# A nanobody against an antitoxin helix-turn-helix protein

The starting design is a 121-residue nanobody modelled against helices of its target, an antitoxin Xre-like helix-turn-helix domain-containing protein from Gammaproteobacteria. All structures and changes in binding here are computed, not measured.

Target: MYNQDVTARRGIAQLALKGFFNMASRWQLTRPEAMTLLGLTATSTYANWKNGKTGTIPRDTLERISYLLNIDDSLRAYLPTDTAIIQRLRHPQTPHEKSTSFIERMLQGNVIDIYLVQQELLQHGEQARKQAG

Starting design: QVQLVESGGGLVQPGGSLRLSCAASGFISPNYSDNWVRQPPGKGLEWVSGISPRDDTTTYADSVEGRFTIIRDNDKKMVYLQMTSLKTEDTAVYYCARYNILKPDGKPDHEGQGTQVTVSS

Predicted starting complex, target first:
Amino acid sequence: MYNQDVTARRGIAQLALKGFFNMASRWQLTRPEAMTLLGLTATSTYANWKNGKTGTIPRDTLERISYLLNIDDSLRAYLPTDTAIIQRLRHPQTPHEKSTSFIERMLQGNVIDIYLVQQELLQHGEQARKQAG
Amino acid sequence: QVQLVESGGGLVQPGGSLRLSCAASGFISPNYSDNWVRQPPGKGLEWVSGISPRDDTTTYADSVEGRFTIIRDNDKKMVYLQMTSLKTEDTAVYYCARYNILKPDGKPDHEGQGTQVTVSS
């Protein structure tokens, strides 16, 4: 029964975490930012996970990673460089109103904040692919 | 349609080496890892090794780390498991499998028919 295999869950979680840390490097996230996106408060846990020393990780963490990697994929669909992606994540989109950047919205710390950014960027990616076609 | 076909199993003596192959067809999203799982006689499935779809990062079960190497060749659409220092405990049917690395339950979405490895004197 695959869903009962602790070693499979641990191995797959390590792959997901490595994907997250590669993305975090490309987004140039600080450690506090990366910890907030993962839902971590303990720096020792963060350090262990970054070095591949993990047991199981919480399902909440895998959900966060899922949304974040989908956000990265959506941005890469139409932005050519890491610099452009970083600018899109950190630049407020409405200069005439009180606004926040995508990264500021996600850094509020709740899974829903990341999910909502994912949903918005999926819509942008679909529109970009239709216009590029 | 994803299809996975394993080959390369056989009979080998303890301490020996063997290389398993997995031919993969069909497109799959970049969130699916390539993995090997095995089923020893009379026991449940156990995960052996995986390789990330995004950057070729590898992971191994503790029981095989240092002895087995997972290898992916994207040009040939092949995944290999290079096994060395084989033990009788490695006797099993080996399957290649695709796991979505973002799915929380760790259940594979695709697996092949399996290839038998027997380590015996």

Numbering is sequential, without an antibody scheme. Binder Trp47, Thr59, Tyr99 and Ile101 cover a largely nonpolar stretch from target Thr7 to Leu15, while binder Leu102 rests on target Ser66. Binder Arg54 forms a salt bridge with target Asp73. Each design modifies the running best, and only improvements carry forward.

## Around target Ile12 and Leu15

Binder Gly50 grazes target Leu15. Is a gain, a loss or no change predicted from methionine in place of Gly50?

Result: A large loss. No reliable pose emerges, perhaps because a long side chain has no room here.

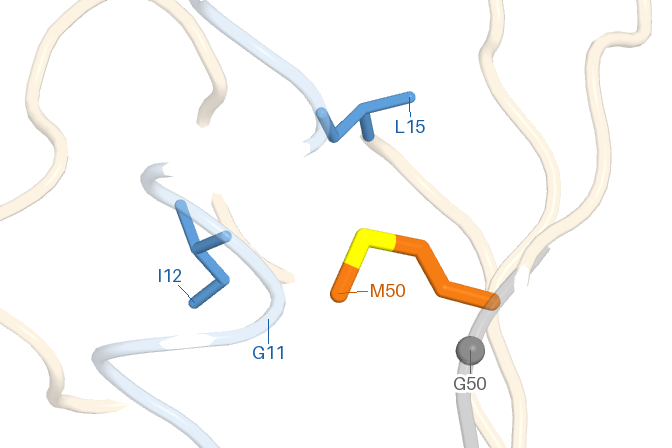
Methionine in place of Gly50, with the old residue gray, the new orange, and target Gly11, Ile12 and Leu15 blue. Throughout, dashed lines are the polar contacts of just the one model drawn; only those that persist from model to model count as bonds in the text.

Binder Asn100 only brushes target Ile12. With histidine in place of Asn100, does the design gain or lose affinity?

Result: It gains greatly in predicted affinity and becomes the running best. His100 merely skims target Ile12 and Ser66. However, binder Pro30 now meets target Asp73, and binder Asn31 meets target Ser66 and hydrogen-bonds to Asn70, suggesting an indirect benefit through loop placement.

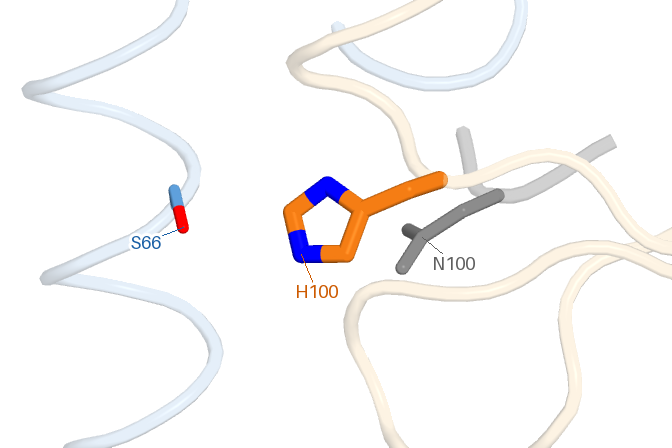
Histidine in place of Asn100, beside target Ser66.

Binder Asn35 grazes target Ile12 and Leu15, Thr59 contacts target Leu15 and Lys18, and Leu102 lies against target Arg59, Leu62, Glu63 and Ser66. Can a design with tyrosine in place of Asn35, phenylalanine in place of Thr59 and valine in place of Leu102 out-bind the running best?

Result: No, it is predicted to fall far short, with no dependable pose. Two added rings may crowd the interface, but no single mutation can be blamed.

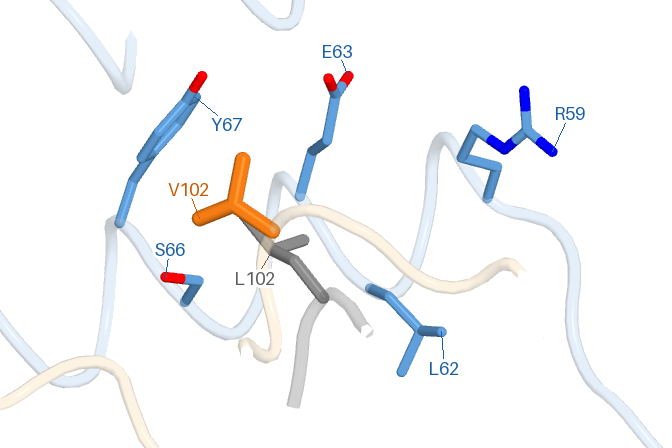
Valine in place of Leu102, near target Arg59, Leu62, Glu63 and Ser66.

## The patch around target Asp73

Binder Arg54 pairs with target Asp73. Gain, loss or no change from glutamate in place of Arg54?

Result: A predicted loss. The salt bridge disappears, and Glu54 sits near target Asp72, where like charges probably repel.

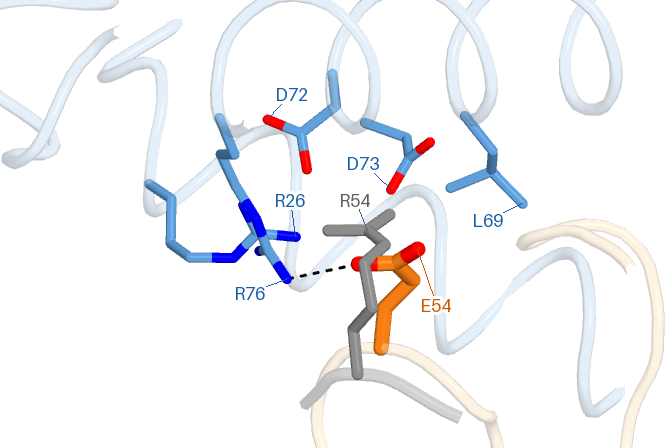
Glutamate in place of Arg54, near target Asp72 and Asp73.

Alongside that salt bridge, binder Pro30 contacts target Leu69, Asn70 and Asp73, while Ser33 brushes target Ile12 and Leu15. Does affinity rise or fall with asparagine in place of Pro30, valine in place of Ser33 and histidine in place of Arg54?

Result: Neither; predicted affinity is roughly conserved. Val33 settles against target Ile12 and Leu15, Asn30 loses target Asn70, and His54 scarcely reaches target Asp73. Better nonpolar packing may offset the lost charge pairing.

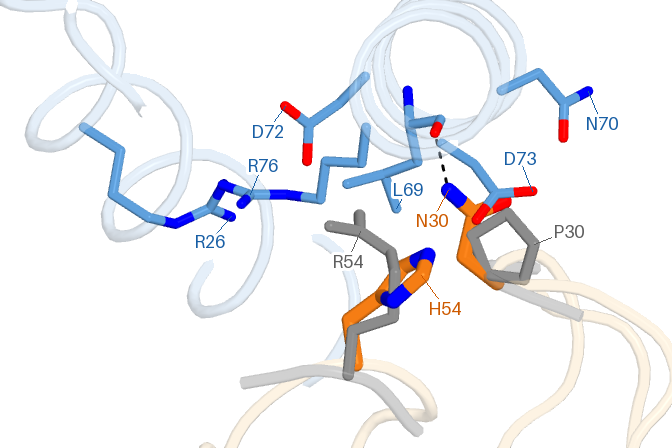
Asparagine in place of Pro30 and histidine in place of Arg54, near target Leu69 and Asp73.

## The long binder loop and its neighbours

Binder Pro104 rests on target Arg9, Ile12 and Leu62. Can a design with arginine in place of Pro104 out-bind the running best?

Result: No, the prediction is a tie. Arg104 lies against target Arg59, where repulsion may cancel the benefit of packing.

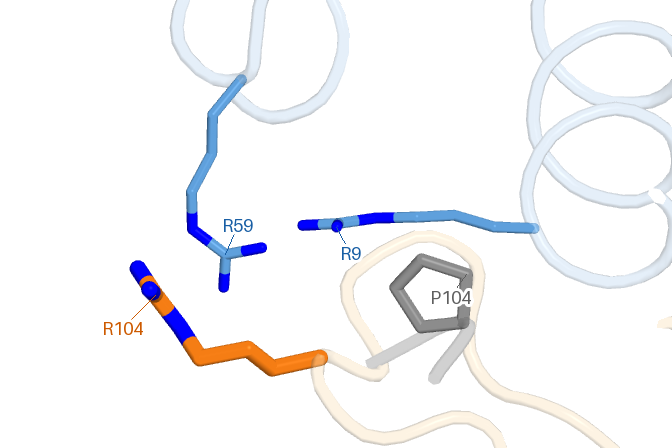
Arginine in place of Pro104, near target Arg9 and Arg59, with the old binder overlaid on the new pose.

Binder Asn31 hydrogen-bonds to target Ser66 and Asn70, Tyr99 contacts target Ile12, and Leu102 spans target Arg59 to Ser66. Gain, loss or no change from aspartate in place of Asn31, threonine in place of Tyr99 and isoleucine in place of Leu102?

Result: A computed loss. Asp31 and Thr99 keep their partners. Ile102 makes a backbone hydrogen bond to target Arg59 but stops packing against it and Ser66. Poorer loop fit may contribute, though the mutations are not separated.

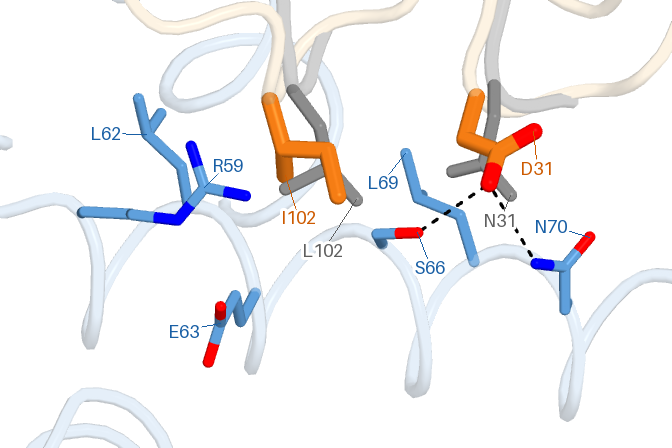
Isoleucine in place of Leu102 and aspartate in place of Asn31, near target Leu62, Ser66 and Asn70.

Binder Lys107 leans on target Tyr2. Does the design gain or lose affinity with valine in place of Lys107?

Result: It loses predicted affinity. Val107 still touches target Tyr2, so the contacts do not explain the decline.

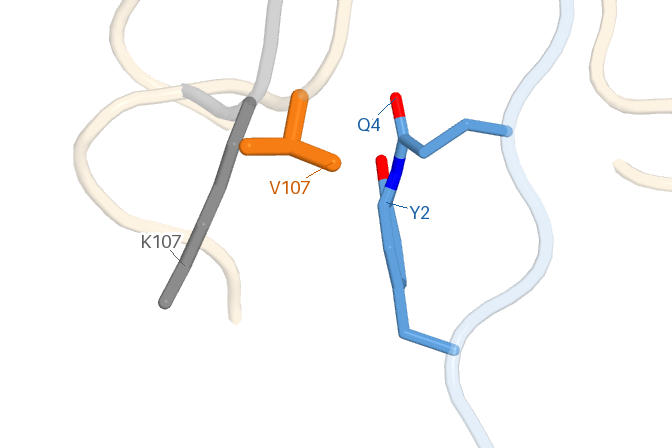
Valine in place of Lys107, near target Tyr2 and Gln4.

## Around target Asn22, Arg26 and Asp73

Binder Arg54 still bridges to target Asp73. Can a design with aspartate in place of Arg54 out-bind the running best?

Result: No, it is expected to fall short. Asp54 pairs with target Arg26, but binder Asp55 loses its own bridge to that residue. The new pairing probably just displaces an old one, leaving the broken link to target Asp73 uncompensated.

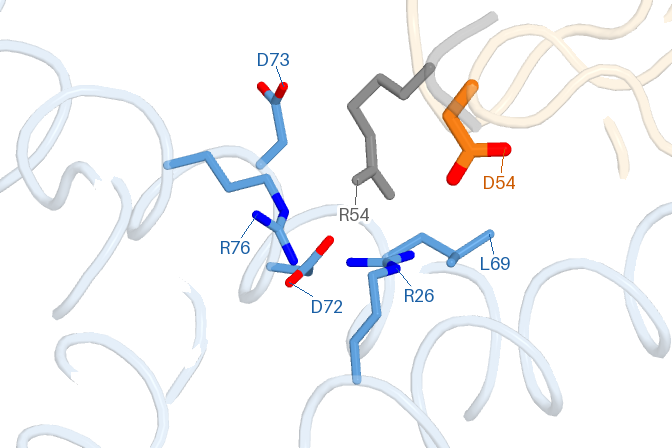
Aspartate in place of Arg54, near target Arg26 and Asp73.

Binder Asp55 bonds with target Asn22 and Arg26, Thr57 contacts target Lys18, and Pro104 touches target Arg9, Ile12 and Leu62. Gain, loss or no change from glutamate in place of Asp55, phenylalanine in place of Thr57 and arginine in place of Pro104?

Result: A predicted gain, and all three carry forward. Glu55 rests on target Asn22, and Phe57 covers target Lys18, Gly19 and Asn22. Arg104 meets target Arg59, and backbone hydrogen bonds join binder Arg104 to target Arg9 and binder Gly106 to target Asp5. Since Arg104 alone ties, the benefit likely involves the other mutations.

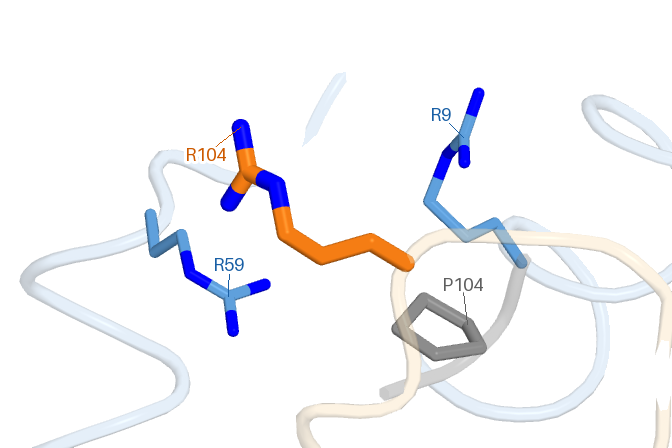
Arginine in place of Pro104, near target Arg9 and Arg59, with the old binder superimposed on the new pose.

Binder Phe57 lies across target Lys18, Gly19 and Asn22. Does affinity rise or fall with aspartate in place of Phe57?

Result: Neither; modelled affinity is about the same, and Phe57 stays. Asp57 contacts target Lys18 and hydrogen-bonds to Asn22, so polar bonding may substitute for the ring's packing.

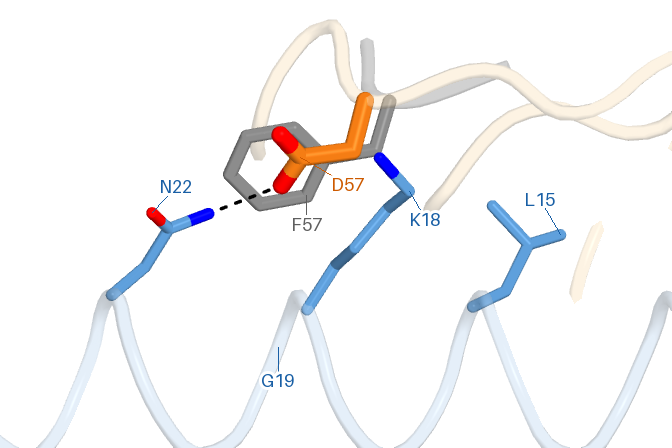
Aspartate in place of Phe57, near target Lys18, Gly19 and Asn22.

Binder Pro30 contacts target Leu69, Asn70 and Asp73, Ser52 grazes target Leu15, and Arg54 pairs with target Asp73 close to the target's positive Arg76. Can a design with glutamine in place of Pro30, arginine in place of Ser52 and tyrosine in place of Arg54 out-bind the running best?

Result: Yes, it is predicted to, and it becomes the running best. Gln30 hydrogen-bonds to target Asp72 and Asp73, Arg52 lies along target Leu15 and Gly19, and Tyr54 rests on target Arg76. Together, added bonding, packing and reduced repulsion plausibly outweigh the lost salt bridge.

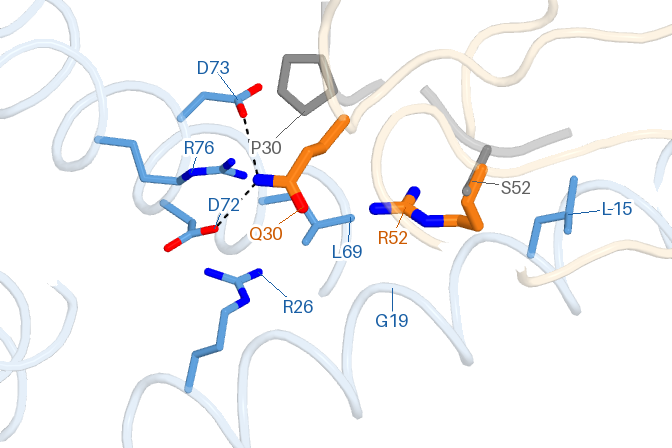
Glutamine in place of Pro30 and arginine in place of Ser52, near target Leu15, Gly19, Asp72 and Asp73.

## Along the target helix from Arg59 to Asp73

Binder Tyr99 covers target Ala8 and Ile12, Leu102 spans target Arg59 to Ser66, and Arg104 engages target Arg9 and Arg59. Gain, loss or no change from glutamate in place of Tyr99, isoleucine in place of Leu102 and aspartate in place of Arg104?

Result: A predicted loss. Glu99 gains a salt bridge to target Arg9 and a hydrogen bond to Asn3, but Ile102 keeps only target Leu62 and Glu63, and Asp104 has no lasting partner. The lost contacts may outweigh the new bonds.

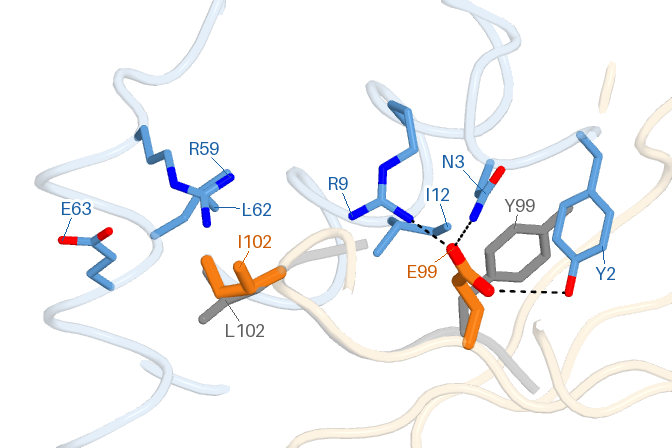
Isoleucine in place of Leu102 and glutamate in place of Tyr99, near target Asn3, Arg9, Leu62 and Glu63.

Binder Leu102 fits against target Arg59, Leu62, Glu63 and Ser66. Does the design gain or lose affinity with aspartate in place of Leu102?

Result: It loses predicted affinity. Asp102 hardly reaches this surface, and the backbone hydrogen bond to target Arg59 disappears. A short, charged side chain seems a poor substitute for leucine's nonpolar bulk.

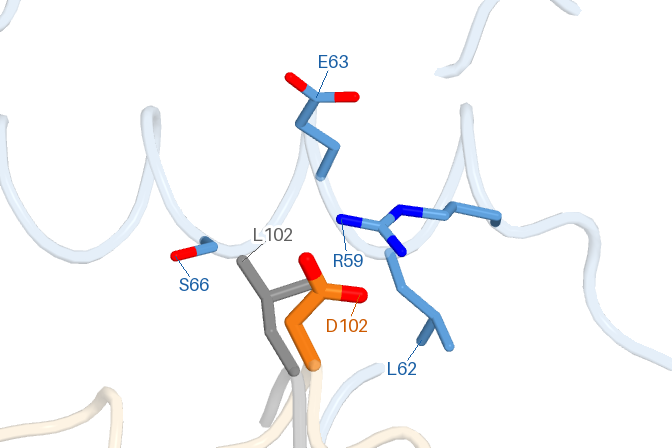
Aspartate in place of Leu102, near target Arg59, Leu62, Glu63 and Ser66.

Binder Gln30 hydrogen-bonds to target Asp72 and Asp73, Asn31 bonds to target Ser66 and Asn70, and Ile51 brushes target Leu15. Can a design with lysine in place of Gln30, phenylalanine in place of Asn31 and tryptophan in place of Ile51 out-bind the running best?

Result: No, its predicted binding falls far short. Broken hydrogen bonds and added bulk are plausible causes, but the pose is too uncertain to tell.

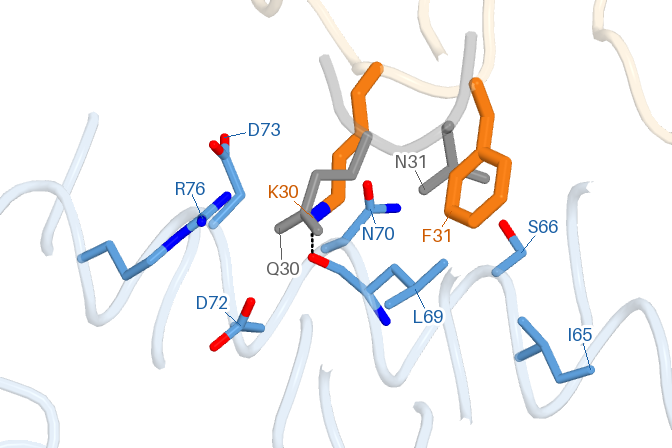
Lysine in place of Gln30 and phenylalanine in place of Asn31, near target Ser66, Asn70, Asp72 and Asp73.

## The whole interface

The overall best carries Gln30, Arg52, Tyr54, Glu55, Phe57, His100 and Arg104. Its interface is confidently modelled, and its predicted binding is far better than the starting design's.

Final design: QVQLVESGGGLVQPGGSLRLSCAASGFISQNYSDNWVRQPPGKGLEWVSGIRPYEDFTTYADSVEGRFTIIRDNDKKMVYLQMTSLKTEDTAVYYCARYHILKRDGKPDHEGQGTQVTVSS

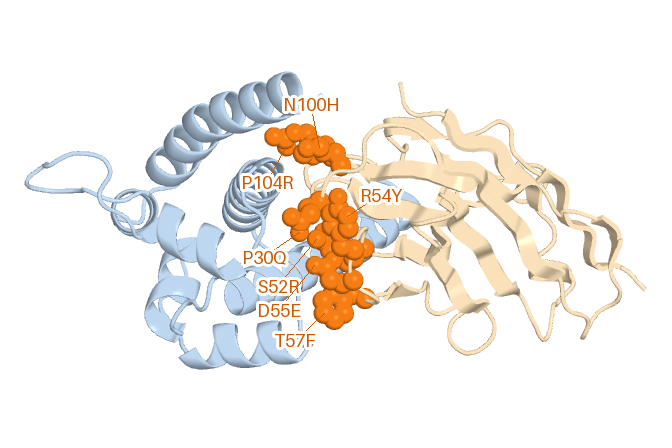
The final complex, with the target pale blue, the binder pale orange and the mutated side chains as orange spheres.

The predictions favor covering the target helix from Thr7 to Asn22 with binder Trp47, Tyr99, Ile101, Thr59 and the long side chain of Arg52, while position 57 accepts phenylalanine or aspartate. Along the target helix from Arg59 to Arg76, they favor leucine at binder position 102, hydrogen-bonding amides at 30 and 31, and tyrosine at 54, although the support for those amides and that tyrosine comes from combined mutations. Binder His100 brings a large predicted gain by itself, despite little direct contact.

In the binder, the predictions argue against methionine's bulk at 50, acidic side chains at 54 or 102, and valine at 107. Combinations that put large rings at 35 and 59, or at 31 and 51, also fare badly.